User: Which surface does this nanobody cover on its target, the DUF4625 domain-containing protein from Phaeodactylibacter sp.?

Target: MDRRFIKSIFKTLAIFQALALAACSKAADQPALDTEAPAIHVIAPLENAIFPKGSLAPITIEFADNLGMHAYYIYMMDESTGQPSLVEKKHIHTKNWKVEQQFLIPEDAIGPFRLDVEAVDHEYNTTRMSIPIGVE

Starting nanobody: QVQLQESGGGLVQAGGSLRLSCAVSGITFSMYPMYWYRQAPGKQRELVAIINTRGKTWYADSAKGRFTISRDNTKNTVYLQMDNLKPEDTAVYYCNAWRGPDDYWGQGTQVTVSS

Modelled complex:
């Protein structure tokens, strides 16, 4: 989805200080001038980390967005059963946020698992990340 | 170059059935979990069903018992069979391929269920 076109349609008249555009428009064709989707930095778990059954797997995630976050959703997906488990979801209004959580690996887990993370900003730009982990 | 193209939507009477298809190109389809979402006017997009790379499935409560997600890796296609449709199933349905930072969406197909 090209959010630049949507914004252009929605705000064409309001921004026709278009102006400035003239000179900058060629430079502004670069994606870097659009509001970027939120950044997701998964500090833990590391990709392909392996956890014992019955242990607590740490989940540490930093979120950032230039214009401010709207929400994030964190699920642990059991790949052997297809079942998602909610770790945390929250509506927030800051530019930065840090989550520190734990996920109990079931005693009967087969795995693997996949940590699924979604972040949404106030412009509805969305970033998703998945981190596979194993069980032993 | 990645393309997800949904089809099979349309107008159907309550109690009827539709089968949605999503043809995928530009990625190694068998390596991606596949998702179906839907969005009704004025509502937030909601997850309907998941099928992972091992063929395991999950369904939202609103879809359990009525919808079936499946995939055919030889045709690079994911399906959503929708049975016993209700007016509240009216929405644009989107297929989605999501793995790590890779997040690809189709343009959606309209499903309209009349009472």
């Amino acid at each position: 989805m090209d959010r630049r076109f949507i914004k252009s349609i929605f705000k064409t008249l309001a921004i026709f200080q278009a102006l400035a555009l003239a000179a900058c428009s060629k430079a502004a064709d670069q994606p870097a001038l659009d509001t970027e989707a939120p950044a997701i930095h998964v500090i833990a778990p590391l990709e392909n980390a392996i956890f014992p059954k019955g242990s607590l797997a740490p989940i540490t995630i930093e979120f950032a967005d230039n214009l401010g976050m709207h929400a994030y959703y964190i699920y642990m997906m059991d790949e052997s059963t297809g079942q998602p488990s909610l770790v945390e979801k929250k509506h927030i209004h800051t530019k930065n946020w840090k989550v520190e959580q734990q996920f109990l690996i079931p005693e009967d887990a087969i795995g693997p698992f996949r940590l699924d993370v979604e972040a949404v900003d106030h412009e509805y730009n969305t970033t998703r990340m998945s981190i596979p982990i194993g069980v032993e | 170059q990645v393309q997800l193209q949904e089809s099979g939507g349309g107008l159907v009477q309550a109690g009827g059935s539709l089968r949605l298809s999503c043809a995928v190109s530009g990625i190694t389809f068998s390596m991606y979990p596949m998702y179906w979402y839907r969005q009704a006017p004025g509502k937030q997009r909601e997850l309907v069903a998941i099928i992972n790379t091992r063929g395991k499935t999950w369904y939202a409560d609103s879809a359990k018992g009525r919808f079936t997600i499946s995939r055919d890796n030889t045709k690079n296609t994911v399906y959503l069979q929708m049975d016993n449709l209700k007016p509240e199933d009216t929405a644009v349905y989107y297929c989605n391929a999501w793995r790590g930072p890779d997040d690809y969406w189709g343009q959606g197909t309209q499903v309209t269920v009349s009472s």

Advisor: It covers a patch of strands and neighbouring loops. CDR2 lies along target residues E79 to P84 and reaches P112, CDR1 meets target R114, and CDR3 spans target D116, V117 and R128 to S130. Numbering runs sequentially along each chain, without an antibody scheme. All structures and binding outcomes here are computed, with no affinity measurements behind them.

User: With Y35P in CDR1, is binding tightened or loosened?

Advisor: Greatly loosened, by the look of the prediction. The binder's Y35 hydrogen-bonds to target R114, whereas the mutant has no reliable placement. Proline lacks the hydroxyl and may also distort the strand that carries it.

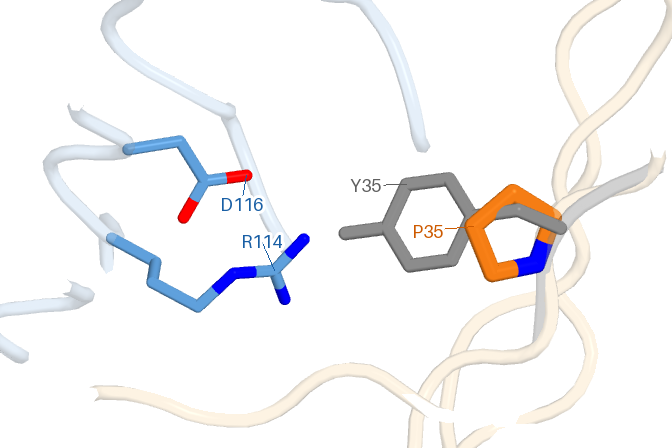
Y35P overlaid on the earlier pose near R114 and D116, with the old side chain gray, the new one orange and target residues blue. These views use one predicted model apiece and draw its polar contacts as dashes; the text goes by what most predictions agree on, which may be fewer bonds.

User: Does Y35R reduce binding?

Advisor: Yes, predicted binding falls sharply, and the complex becomes uncertain. Arginine is long and polar, but it probably cannot replace tyrosine's bond to target R114, since both would be positively charged.

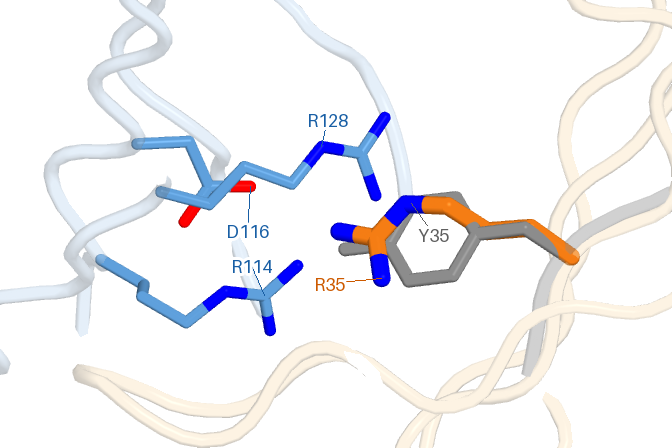
Y35R overlaid on the earlier pose, with target R114, D116 and R128.

User: True or false: R54D in CDR2 changes binding very little.

Advisor: False; modelled binding deteriorates badly. The binder's R54 rests against target P112, and with aspartate no dependable pose emerges. The short acid may miss that proline while bringing negative charge near target E79.

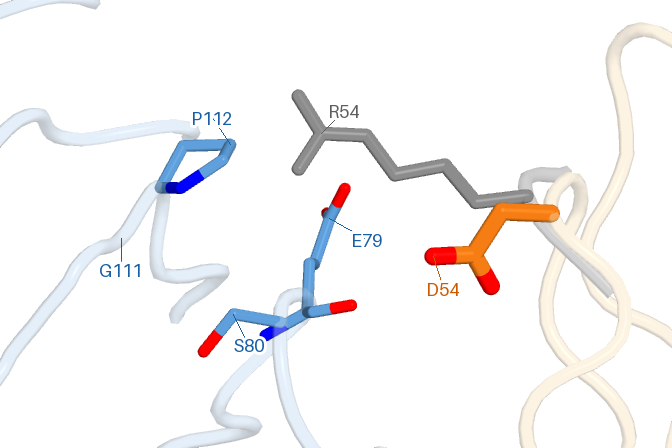
R54D with target E79, S80, G111 and P112.

User: How does P101G in CDR3 alter recognition of the target?

Advisor: Predicted recognition improves greatly, making this the working design. The binder's P101 sits against target M129, while glycine only grazes R128 and M129. Binder W58 also loses its contact with target Q83. These thinner contacts do not explain the gain; perhaps removing proline's ring lets the loop settle more comfortably.

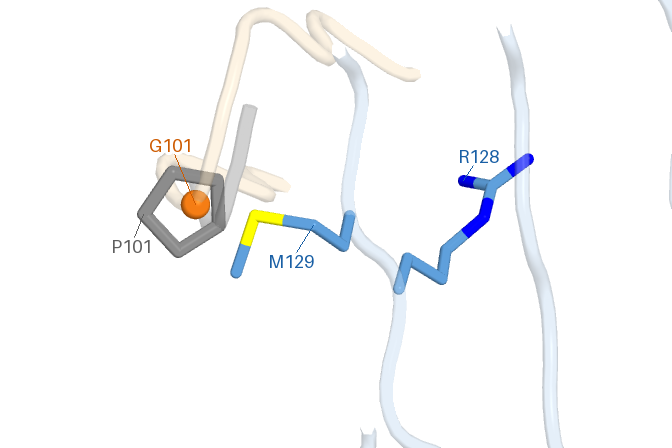
P101G with target R128 and M129.

User: Does adding D103E, also in CDR3, tighten or loosen binding?

Advisor: It appears to loosen it greatly in the model. The binder's D103 lies against target R128 and forms a salt bridge with it. Glutamate keeps the charge, yet yields no trustworthy pose, so its extra methylene may spoil the pairing geometry.

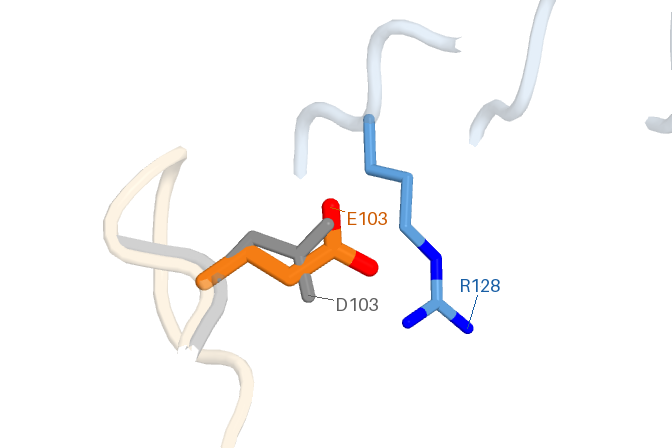
D103E overlaid on the earlier pose, with target R128.

User: Is binding reduced by G100L in the same loop?

Advisor: Yes, a steep drop is predicted. The binder's G100 makes a backbone-to-backbone hydrogen bond with target S130, and the leucine variant cannot be placed with confidence. Such a close approach may need glycine's lack of bulk or its freedom to bend.

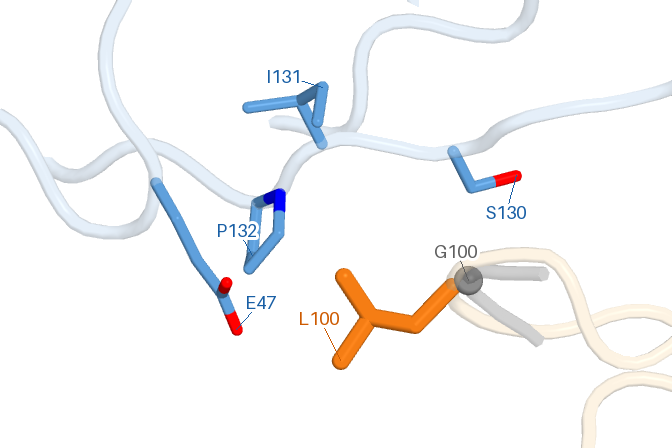
G100L overlaid on the earlier pose, with target E47, S130, I131 and P132.

User: True or false: compared with the working design, I50N in CDR2 makes little difference.

Advisor: False; computed binding is far weaker. The binder's I50 only brushes target M77, yet asparagine leaves the pose unresolved. So light a contact hardly explains this, though isoleucine may provide nonpolar support for neighbouring binder side chains.

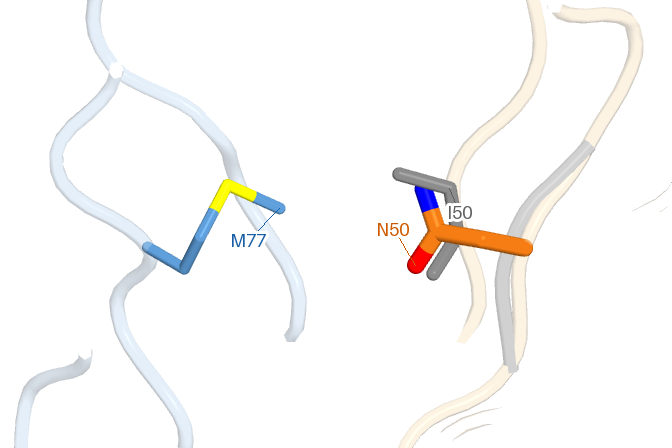
I50N overlaid on the earlier pose, with target M77.

User: What does W58L, further along CDR2, do to recognition?

Advisor: Recognition worsens markedly in the prediction. The binder's W58 leans on target P84, while leucine gives no convincing complex. Aromatic faces suit proline rings, and a smaller, branched side chain probably cannot supply the same flat surface.

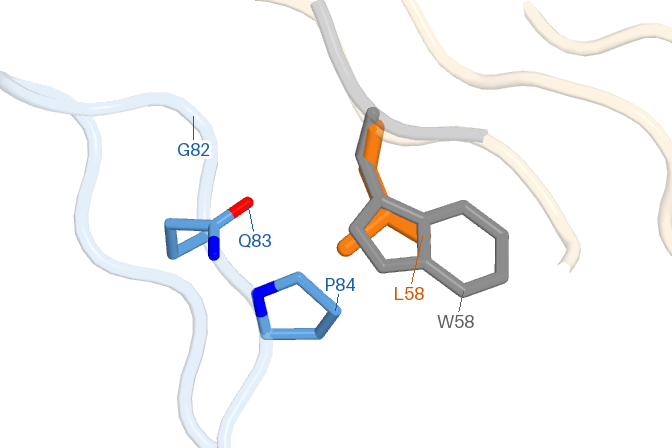
W58L overlaid on the earlier pose, with target G82, Q83 and P84.

User: With T57I next door, is binding tighter or looser?

Advisor: Much looser, going by the model. The binder's T57 skims target T81, G82 and Q83. Isoleucine still skims T81 and Q83, but the nanobody shifts position. Extra bulk or the missing hydroxyl could be responsible; these faint contacts do not settle it.

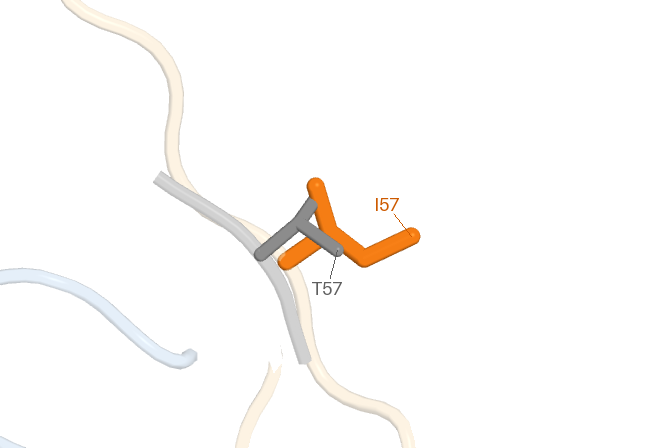
Close-up of T57I, with no target residue near enough to be drawn.

User: Does K56R, also in CDR2, reduce binding?

Advisor: Yes, it is expected to reduce it heavily. The binder's K56 lies across target S80 and T81, and arginine leaves the docking in doubt. The charge is unchanged, which suggests that the broader guanidinium tip fits this loop poorly.

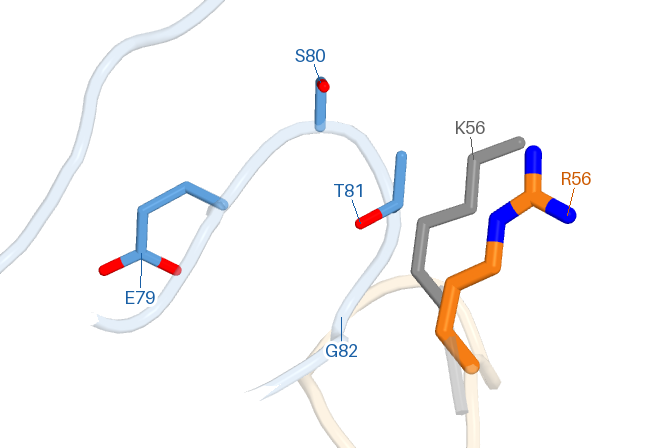
K56R with target E79, S80, T81 and G82.

User: True or false: P33Q in CDR1 leaves binding much as it is.

Advisor: False; predicted binding deteriorates severely. The binder's P33 nestles against target R114, whereas the glutamine variant finds no reliable orientation. A longer, flexible side chain plausibly sacrifices both the compact fit and proline's hold on the loop's shape.

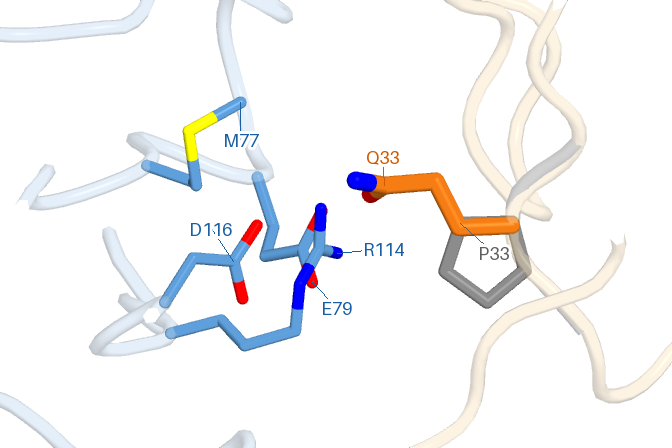
P33Q overlaid on the earlier pose, with target M77, E79, R114 and D116.

User: How does G101A in CDR3 alter recognition?

Advisor: Modelled recognition improves greatly, and this becomes the working design. Where glycine only grazes target R128 and M129, alanine sits against M129. Binder W98 gains contact with target S130, and the backbone of binder G100 adds a hydrogen bond to that serine. A methyl group seems to restore nonpolar contact without proline's constraint.

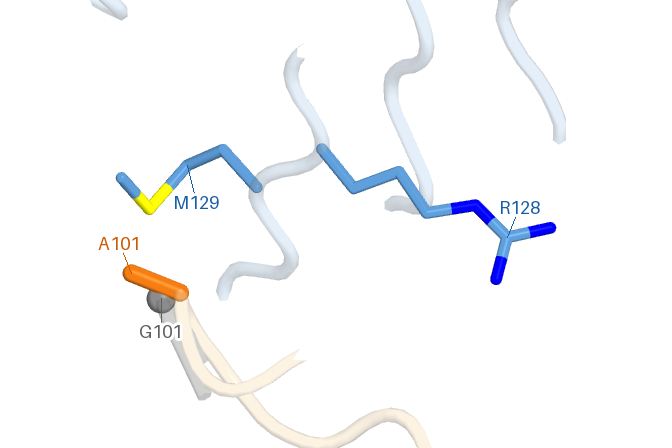
G101A with target R128 and M129.

User: Does A101E then tighten or loosen binding?

Advisor: The prediction points to much looser binding. Alanine's contact with target M129 disappears, glutamate finds no lasting partner, and the nanobody moves. A longer, charged side chain probably suits the nonpolar methionine poorly, even with target R128 nearby.

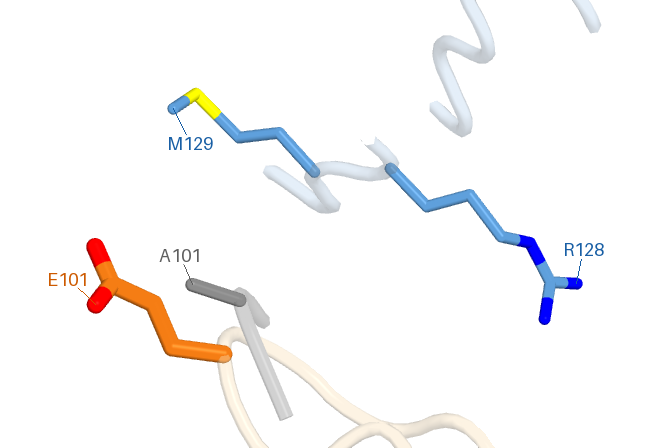
A101E with target R128 and M129.

User: Does binding drop with R99T in CDR3?

Advisor: Yes, by a wide margin in the prediction. The binder's R99 makes only glancing contact with target S130, yet threonine gives no credible pose. That contact offers little explanation, though a beta-branched residue might disturb the backbone between binder W98 and G100.

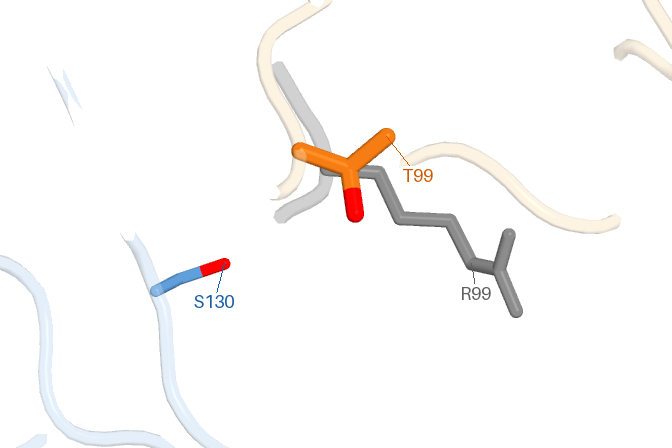
R99T overlaid on the earlier pose, with target S130.

User: True or false: D103T changes the working design's binding very little.

Advisor: False; computed binding is far worse, with no secure placement. Neutral threonine cannot reproduce the salt bridge from binder D103 to target R128. Taken with the glutamate step, this suggests that both charge and reach matter.

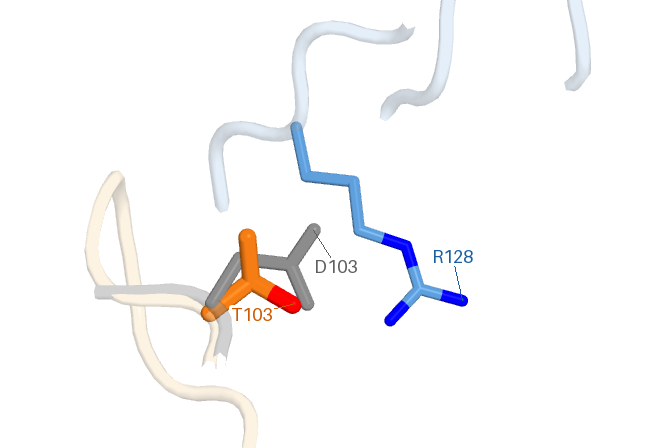
D103T overlaid on the earlier pose, with target R128.

User: And how does Y35D alter recognition?

Advisor: Predicted recognition worsens drastically, and the arrangement is again uncertain. Aspartate could in principle pair with target R114, but may be too short to replace tyrosine's hydrogen bond, and target D116 could repel it. Proline, arginine and aspartate all lack the ring that presumably holds the hydroxyl in place.

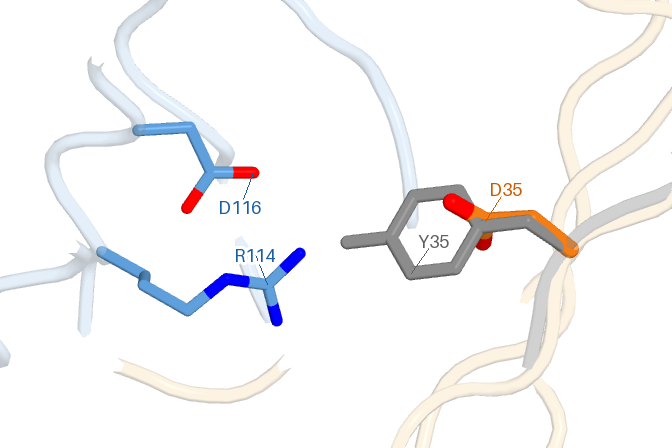
Y35D overlaid on the earlier pose, with target R114 and D116.

User: Which design comes out best overall?

Advisor: The one differing from the start only by P101A, reached by way of glycine. Its predicted binding is far better than the starting nanobody's, and its modelled interface is confident.

Final nanobody: QVQLQESGGGLVQAGGSLRLSCAVSGITFSMYPMYWYRQAPGKQRELVAIINTRGKTWYADSAKGRFTISRDNTKNTVYLQMDNLKPEDTAVYYCNAWRGADDYWGQGTQVTVSS

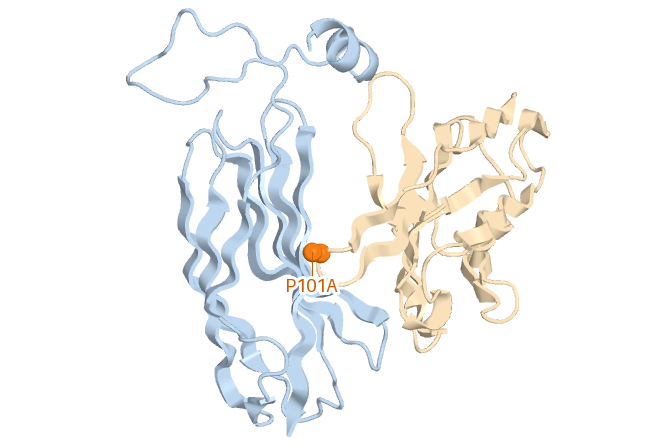
The whole final complex, with the target pale blue, the binder pale orange and the side chain that differs from the start as orange spheres.

User: What does this target want from a binder?

Advisor: The predictions favor closely fitted partners for its exposed arginines. Target R114 takes a compact proline at binder position 33 and a hydrogen-bonding tyrosine at 35. Target R128 takes a short acid, D103, along with hydrogen bonds from binder Y37 and N96. Binder W98 spreads across target D116, V117 and R128 to S130. Beside it, the models prefer glycine at 100 for backbone pairing with target S130, and small, nonpolar alanine at 101 against target M129.

In CDR2, they favor long R54 on target P112, slender K56 on target S80 and T81, and aromatic W58 on target P84. Binder N52 bonds to the backbone of target E79, and the backbone of binder T57 bonds to target Q83. Binder Y37, N52, N96 and W98 are never mutated here, so their importance is inferred from contacts alone.

The predictions argue against bulk at binder position 100, glutamate or proline at 101, an acid at 54, and losing the aromatic rings at 35 and 58. They also discourage assuming that charge-preserving swaps such as K56R and D103E are safe, or that lightly contacting binder residues such as I50, T57 and R99 are free to change.